The target is sirohydrochlorin cobaltochelatase from Betaproteobacteria.

Target sequence: MKTRAIVLFAHGARDPRWAEPFNKITERLQSVLIDEEVRLCFLELMKPSLTDTVADIAYLGFKEITIVPLFMAQGGHLREDLPKILAQLREHHPEVKFHQTSAIGDAPELLDAIAQWVINTTRS

Starting minibinder sequence: GLSQEQGDALVILLWIYAQDVAAEEEEEGGEDSEEDMDEFMRENYEVMRRFWRARDRLSDDDDDEFDRIFREFFRESMEIIERFRRRMRRRRRR

Predicted complex (target, then binder):
């Protein structure tokens, strides 16, 4: 029985096609992380929201939720909005342990890919 | 060298970057920028769709062709982003 969830959290957009790359990432993670529940949600303009996603997961009895912000940098939304939303989520779901990763733009693995691209480009 | 896996990761990163650029400019540009935002999003979607369609046809050992489609994707994406930023700067100065 799964007890841990991973929630990918993206900004959202008016055009639903904008979600397609995020859907692909979610599906890939679901195929590899068979012991975790993997969900995708959005800050605005698209459904589901982070709040609704967490409520659903908590209702299903999950005990741990890790939120993964799919943002390049810690701009206004990540710096100001997410902490407030997370505080409310912790208050409304005291039985759930919440974790938050850094923004994807700070991930060492992605920074390594950028560096390798620079190396390849400047050495040719 | 840059693996196809690393290149795929960079494509996704550029998509997320475009999302951040749009959010940044929308916050500063207000409602007058809505048509420009829609066009920006459409242009990015079309470039991404072309890349993935070409990518899906490649085998794991077509590194030269992968490099070609990745470089084309990167160039087009950055042009779209730069044009959008210039347009938003001009709009703010009016």
């Amino acid at each position: 029985m799964k007890t841990r969830a991973i929630v990918l959290f993206a900004h959202g957009a008016r055009d639903p096609r904008w979600a397609e790359p995020f859907n692909k990432i979610t599906e890939r993670l679901q195929s590899v992380l068979i012991d975790e529940e993997v969900r995708l949600c959005f800050l605005e303009l698209m459904k589901p929201s982070l709040t609704d996603t967490v409520a659903d997961i908590a209702y299903l009895g999950f005990k741990e939720i890790t939120i993964v912000p799919l943002f390049m940098a810690q701009g206004g939304h990540l710096r100001e909005d997410l902490p407030k939303i997370l505080a409310q989520l912790r208050e409304h779901h005291p039985e759930v342990k919440f974790h938050q990763t850094s923004a994807i733009g700070d991930a060492p693995e992605l920074l390594d890919a950028i560096a390798q691209w620079v190396i390849n480009t400047t050495r040719s | 060298g840059l693996s196809q896996e690393q290149g795929d990761a960079l494509v996704i990163l550029l998509w997320i970057y475009a999302q951040d650029v749009a959010a940044e400019e929308e916050e500063e540009g207000g409602e007058d920028s809505e048509e420009d935002m829609d066009e920006f999003m459409r242009e990015n979607y079309e470039v991404m769709r072309r890349f993935w369609r070409a990518r899906d046809r490649l085998s794991d050992d077509d590194d030269d062709e992968f490099d070609r489609i990745f470089r084309e994707f990167f160039r087009e994406s950055m042009e779209i982003i730069e044009r959008f930023r210039r347009r938003m700067r001009r709009r703010r100065r009016r």

All structures and binding effects here are computed, not measured.

## Variant 1

E34W and D38G remove two acids from binder helix 2. The starting design cannot be placed reliably on the target, so their contacts are unknown. How should this variant rank against it?

Lower, by prediction. Its placement is also uncertain, leaving no contacts to explain why.

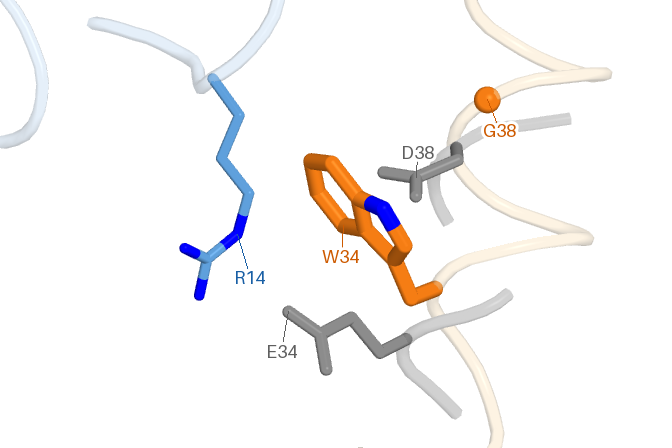
E34W and D38G near target Arg14, with old side chains gray, new ones orange and target residues blue. Here and below, any dashes link polar atoms that lie close in one sampled model; a bond that most other predictions lack is treated as absent in the text.

## Variant 2

Q6S shortens a helix 1 side chain and M48F makes one in helix 2 aromatic; neither has known partners. What is the verdict?

Neutral in the model, with the binding mode still unresolved.

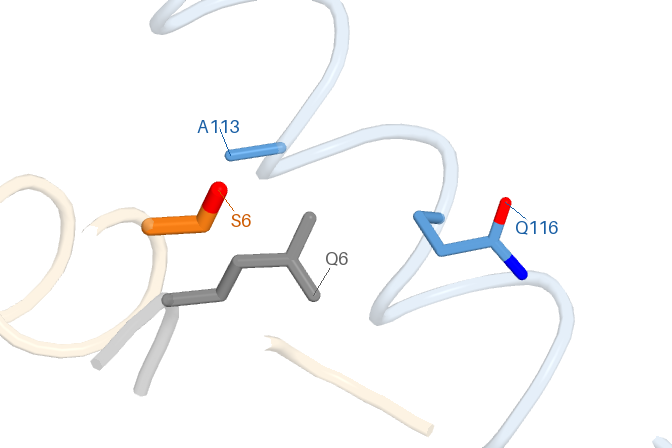
Q6S with target Ala113 and Gln116.

## Variant 3

L10K and R71K put lysines into helices 1 and 3, at sites with unknown contacts. Is the effect on affinity positive, negative or null?

Negative, as predicted, and no clear pose emerges. Charging a hydrophobic position may be costly, but neither mutation is tested alone.

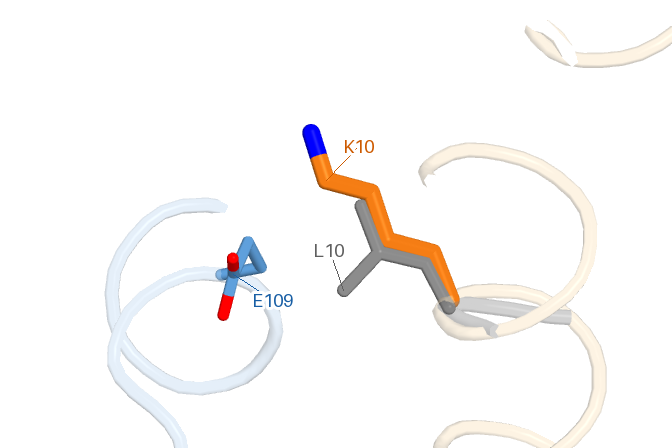
L10K with target Glu109, the old binder laid onto the new pose.

## Variant 4

A18D adds an acid to helix 1 and E34G removes one from helix 2, again without known contacts. What are they likely to do to binding?

They are expected to diminish it. The complex remains too uncertain to supply a reason.

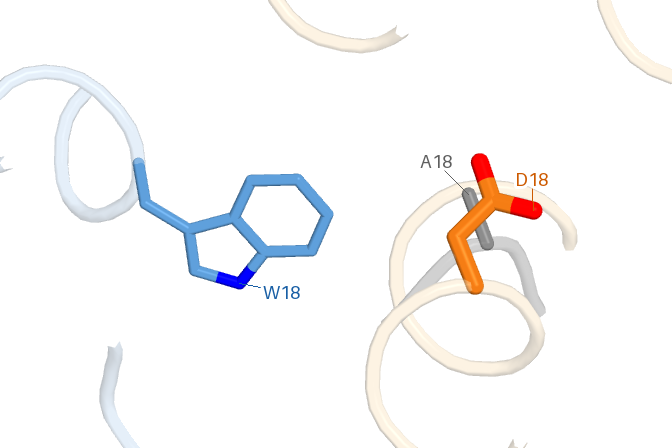
A18D with target Trp18.

## Variant 5

L13E charges a helix 1 position whose partners are unknown. Where should it rank against the current lead, still the starting design?

Below it, in the calculation. No dependable pose appears, though the position may tolerate an acid poorly.

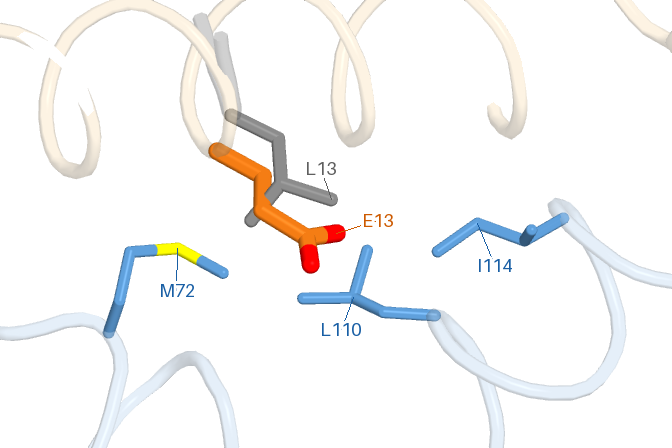
L13E with target Met72, Leu110 and Ile114.

## Variant 6

M41E in helix 2 and R93A in helix 3 replace residues with no established contacts. What is the verdict?

Strongly beneficial, by prediction, and this becomes the current lead. The binder now has a defined pose, with its Glu41 against target Ala13, Arg14 and Trp18, hydrogen-bonding to the backbone of Arg14 and Asp15. Carboxylates suit backbone NH groups, so Glu41 plausibly anchors this loop. Binder Ala93 makes no lasting contact, though its contribution is not separated.

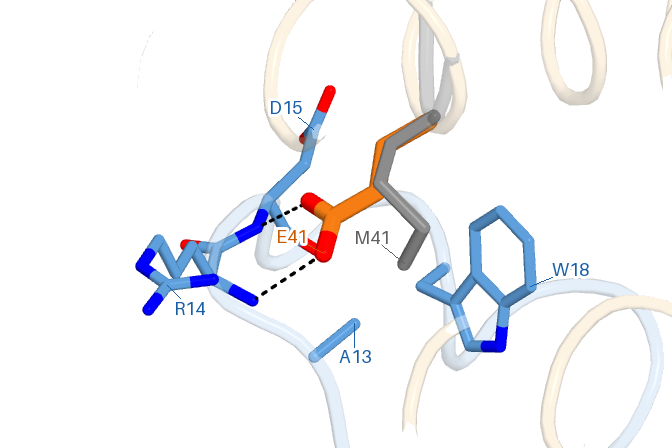
M41E with target Ala13, Arg14, Asp15 and Trp18.

## Variant 7

L2V and L13A shrink two binder leucines. Leu2 touches target Gln116 and Trp117, and Leu13 touches target Met72, Leu110 and Ile114. Positive, negative or null for affinity?

Null, as computed, so neither is kept. Val2 retains target Trp117, and Ala13 retains target Met72 and Leu110. Smaller nonpolar groups apparently suffice.

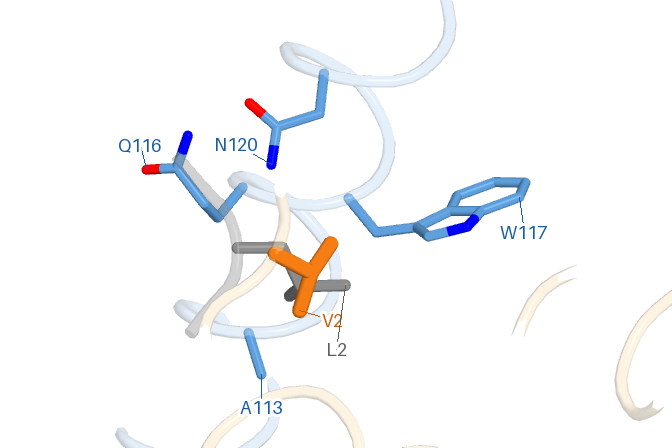
L2V with target Ala113, Gln116, Trp117 and Asn120.

## Variant 8

G1M enlarges a residue that grazes target Gln116 and Asn120, while E41M removes the acid bonded to the target's Arg14 and Asp15 backbone. What is likely to happen to binding?

It is predicted to weaken. Met41 touches target Asp15, Arg17 and Trp18 without those hydrogen bonds, and binder Gln19 loses its bonds to target His11 and Leu70. This fits an anchoring role for Glu41, although G1M may contribute.

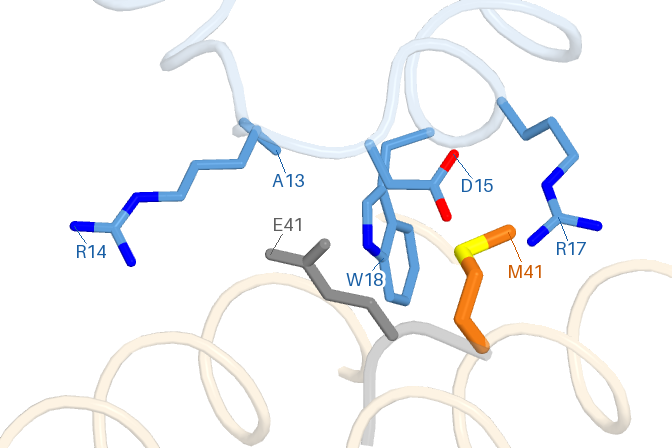
E41M with target Ala13, Arg14, Asp15, Arg17 and Trp18.

## Variant 9

L13T and A18S introduce hydroxyls where binder Leu13 meets target Met72, Leu110 and Ile114, and binder Ala18 meets target Trp18. How should this rank against the current lead?

Lower in predicted binding. Thr13 loses target Ile114, Ser18 keeps target Trp18, and binder Glu27 loses a hydrogen bond to target His77. Ala13 also gives up Ile114 in a neutral variant, so polarity seems a likelier problem than size.

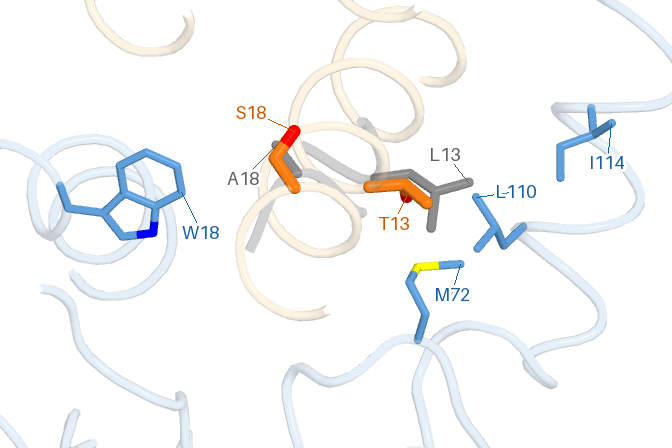
L13T and A18S with target Trp18, Met72, Leu110 and Ile114.

## Variant 10

Y17V and F74L remove binder rings resting on target Met72 and Trp117, respectively. What is the verdict?

Detrimental in the model. Both replacements keep their partners, but binder Leu2 and Leu10 lose target Trp117, and binder Gln6 loses target Gln116. The smaller pair may loosen packing along that target helix.

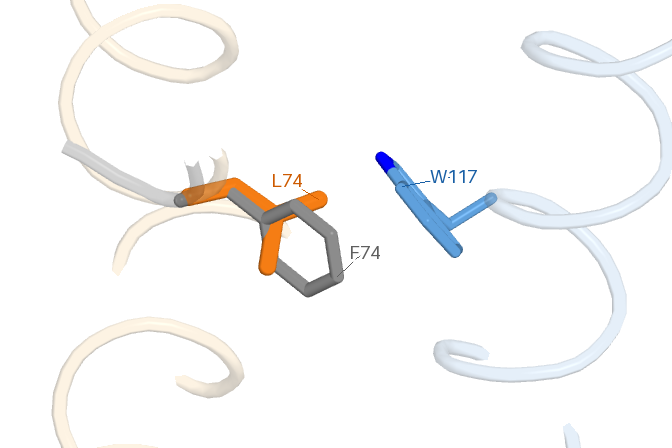
F74L with target Trp117.

## Variant 11

W15F alters a binder tryptophan that lies against target Trp18, Pro21 and Phe22 and hydrogen-bonds to the Trp18 backbone. Positive, negative or null for affinity?

Negative, by prediction. Phe15 keeps those neighbours but lacks the indole NH, and the lost hydrogen bond probably matters. Binder Ala18 also parts from target Trp18.

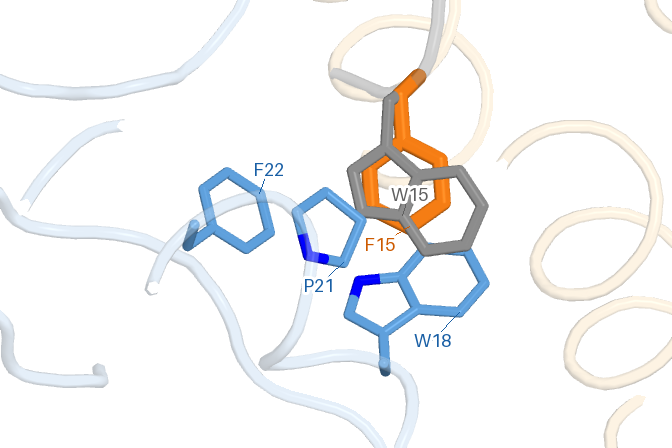
W15F with target Trp18, Pro21 and Phe22.

## Variant 12

Q19M replaces a glutamine that touches target His11 and Trp18 and bonds to the His11 and Leu70 backbone. R71T changes a residue with no stable target partner. What should they do to binding?

They are predicted to enhance it, and both join the current lead. Met19 nestles against target His11, Gly12, Trp18 and Phe22, while the binder's Glu41 backbone gains a hydrogen bond to Trp18. Nonpolar packing among these rings may outweigh glutamine's lost bonds.

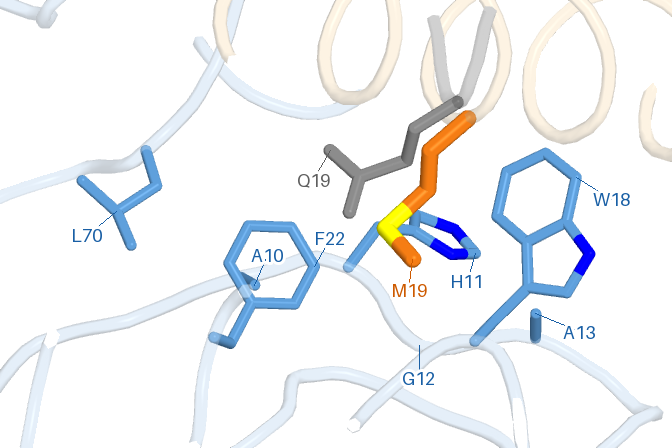
Q19M with target His11, Gly12, Trp18, Phe22 and Leu70.

## Variant 13

L2Q makes a contact with target Gln116 and Trp117 polar, and Y17R replaces the ring on target Met72 with a charged chain. Where should this rank against the current lead?

Far below it, as computed. Binder Arg17 still reaches target Met72, but binder Gln2 makes no lasting contact and binder Phe74 loses target Trp117. Uncovering Trp117 and placing charge beside Met72 could both hurt.

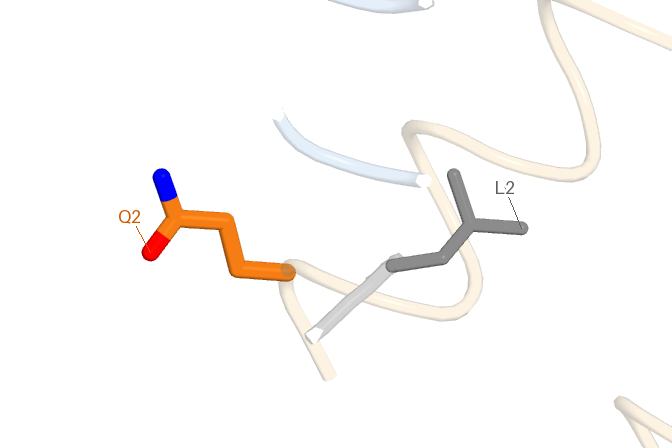
L2Q, the old binder laid onto the new pose, with no target residue close enough to draw.

## Variant 14

E26R reverses the charge of a helix 1 residue that just brushes target Leu45. What is the verdict?

Beneficial, by prediction, and it is carried forward. Arg26 lies against target Leu45 and forms a salt bridge with target Glu44, probably turning repulsion into attraction.

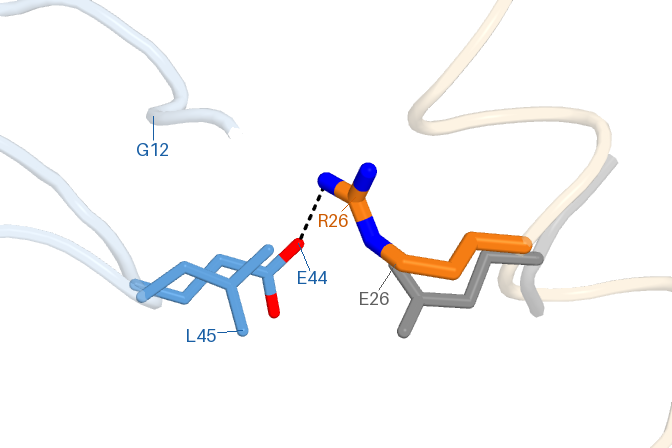
E26R with target Gly12, Glu44 and Leu45.

## Variant 15

R42E and W52E add acids to helix 2. Binder Arg42 has no regular target partner, while binder Trp52 leans on target Lys24. Positive, negative or null for affinity?

Positive in the model, so both are kept. Glu42 forms a salt bridge with target Arg17, and Glu52 with target Lys24. Together these seem to outweigh placing Glu42 near the target's acidic Asp15.

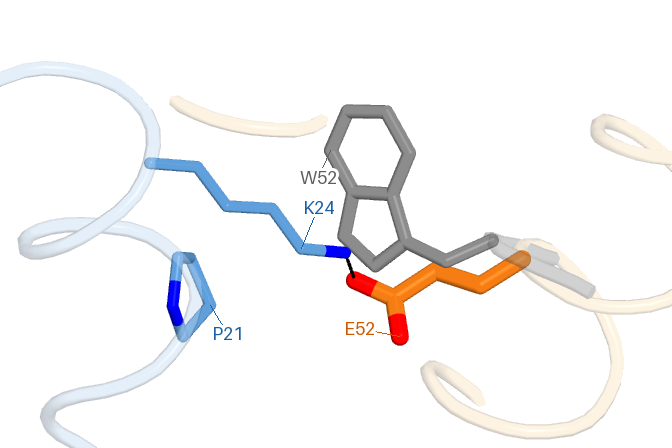
W52E with target Pro21 and Lys24.

## Variant 16

D56A removes an acid with no persistent target contact, and F74L replaces a ring on target Trp117. What are they likely to do to binding?

Little, by prediction, and the current lead stands. Leu74 still touches target Trp117, although binder Leu2 loses it and binder Glu27 loses target His77. Leucine seems tolerable here, which casts suspicion on Y17V in variant 10, though the backgrounds differ.

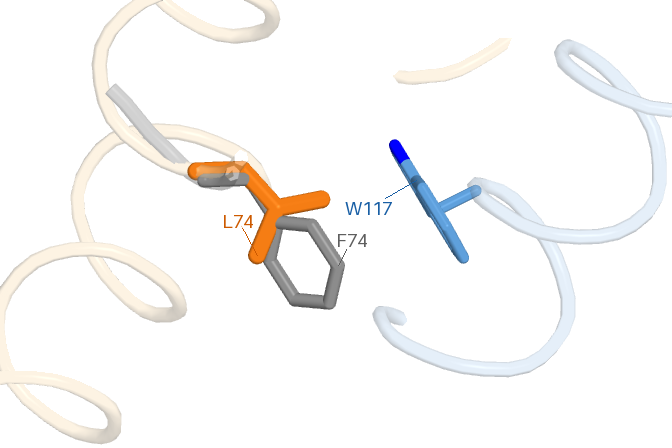
F74L with target Trp117.

## Variant 17

D8E lengthens an acid without a steady target partner, and E34D shortens one salt-bridged to target Arg14. How should this rank against the current lead?

About level, as computed, so neither is adopted. Asp34 keeps the bridge, and binder Met37 gains contact with target Arg14. Charge appears to matter more than length.

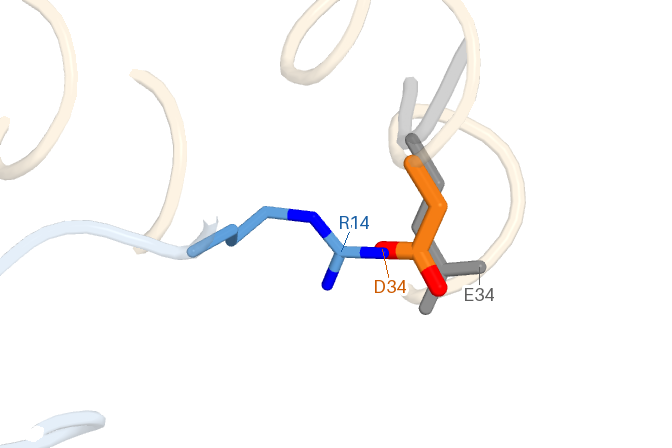
E34D with target Arg14.

## Variant 18

G1M and E41M return on the current lead. Binder Gly1 skims target Gln116 and Asn120, while binder Glu41 touches target Ala13 and hydrogen-bonds with target Arg14, Asp15 and Trp18. What is the verdict?

Detrimental, by prediction. Met41 touches target Asp15, Arg17 and Trp18 but makes none of those bonds, a likely cause. Binder Phe40 gains target Trp18, yet binder Leu10 loses target Trp117 and binder Arg26 loses its bridge to target Glu44.

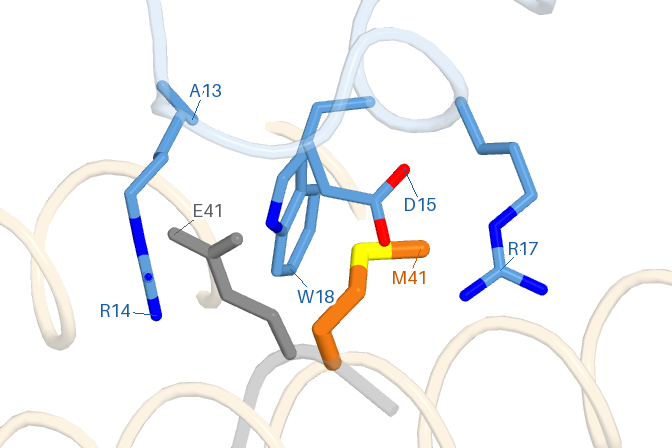
E41M with target Ala13, Arg14, Asp15, Arg17 and Trp18.

## What the predictions favor

The best design is variant 15, carrying Q19M, E26R, M41E, R42E, W52E, R71T and R93A. It ranks far above the start, with a confidently predicted interface.

Final sequence: GLSQEQGDALVILLWIYAMDVAAEEREEGGEDSEEDMDEFEEENYEVMRRFERARDRLSDDDDDEFDRIFTEFFRESMEIIERFRRRMRRRRAR

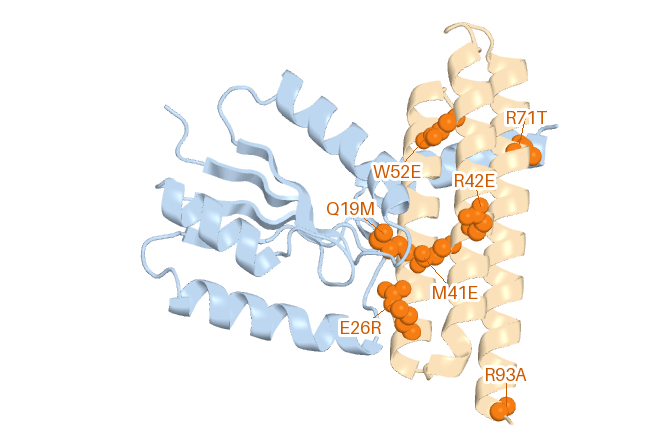
The final complex, with the target pale blue, the binder pale orange and side chains that differ from the start as orange spheres.

The predictions favor glutamate at binder position 41, bonding to the target's Arg14 and Asp15 backbone. Around target Trp18 and Phe22, they favor binder Trp15, with its hydrogen-bond donor, and apparently the flexible, nonpolar Met19.

Hydrophobic binder residues cover two further patches: Leu13, Ile16 and Tyr17 on target Met72, and Leu2, Leu10, Phe70 and Phe74 on target Trp117. Complementary charges complete the modelled interface, with binder Arg26 facing target Glu44, binder acids at 34 and 38 facing target Arg14, and those at 42 and 52 facing target Arg17 and Lys24.

Smaller nonpolar residues seem tolerable at binder positions 2, 13 and 74. The predictions argue against removing the hydrogen-bonding groups at 15 and 41 or putting an acid at 13. Less certainly, since the mutations come in pairs, they also disfavor replacing the ring at 17 or adding polarity at 2, 10 and 18.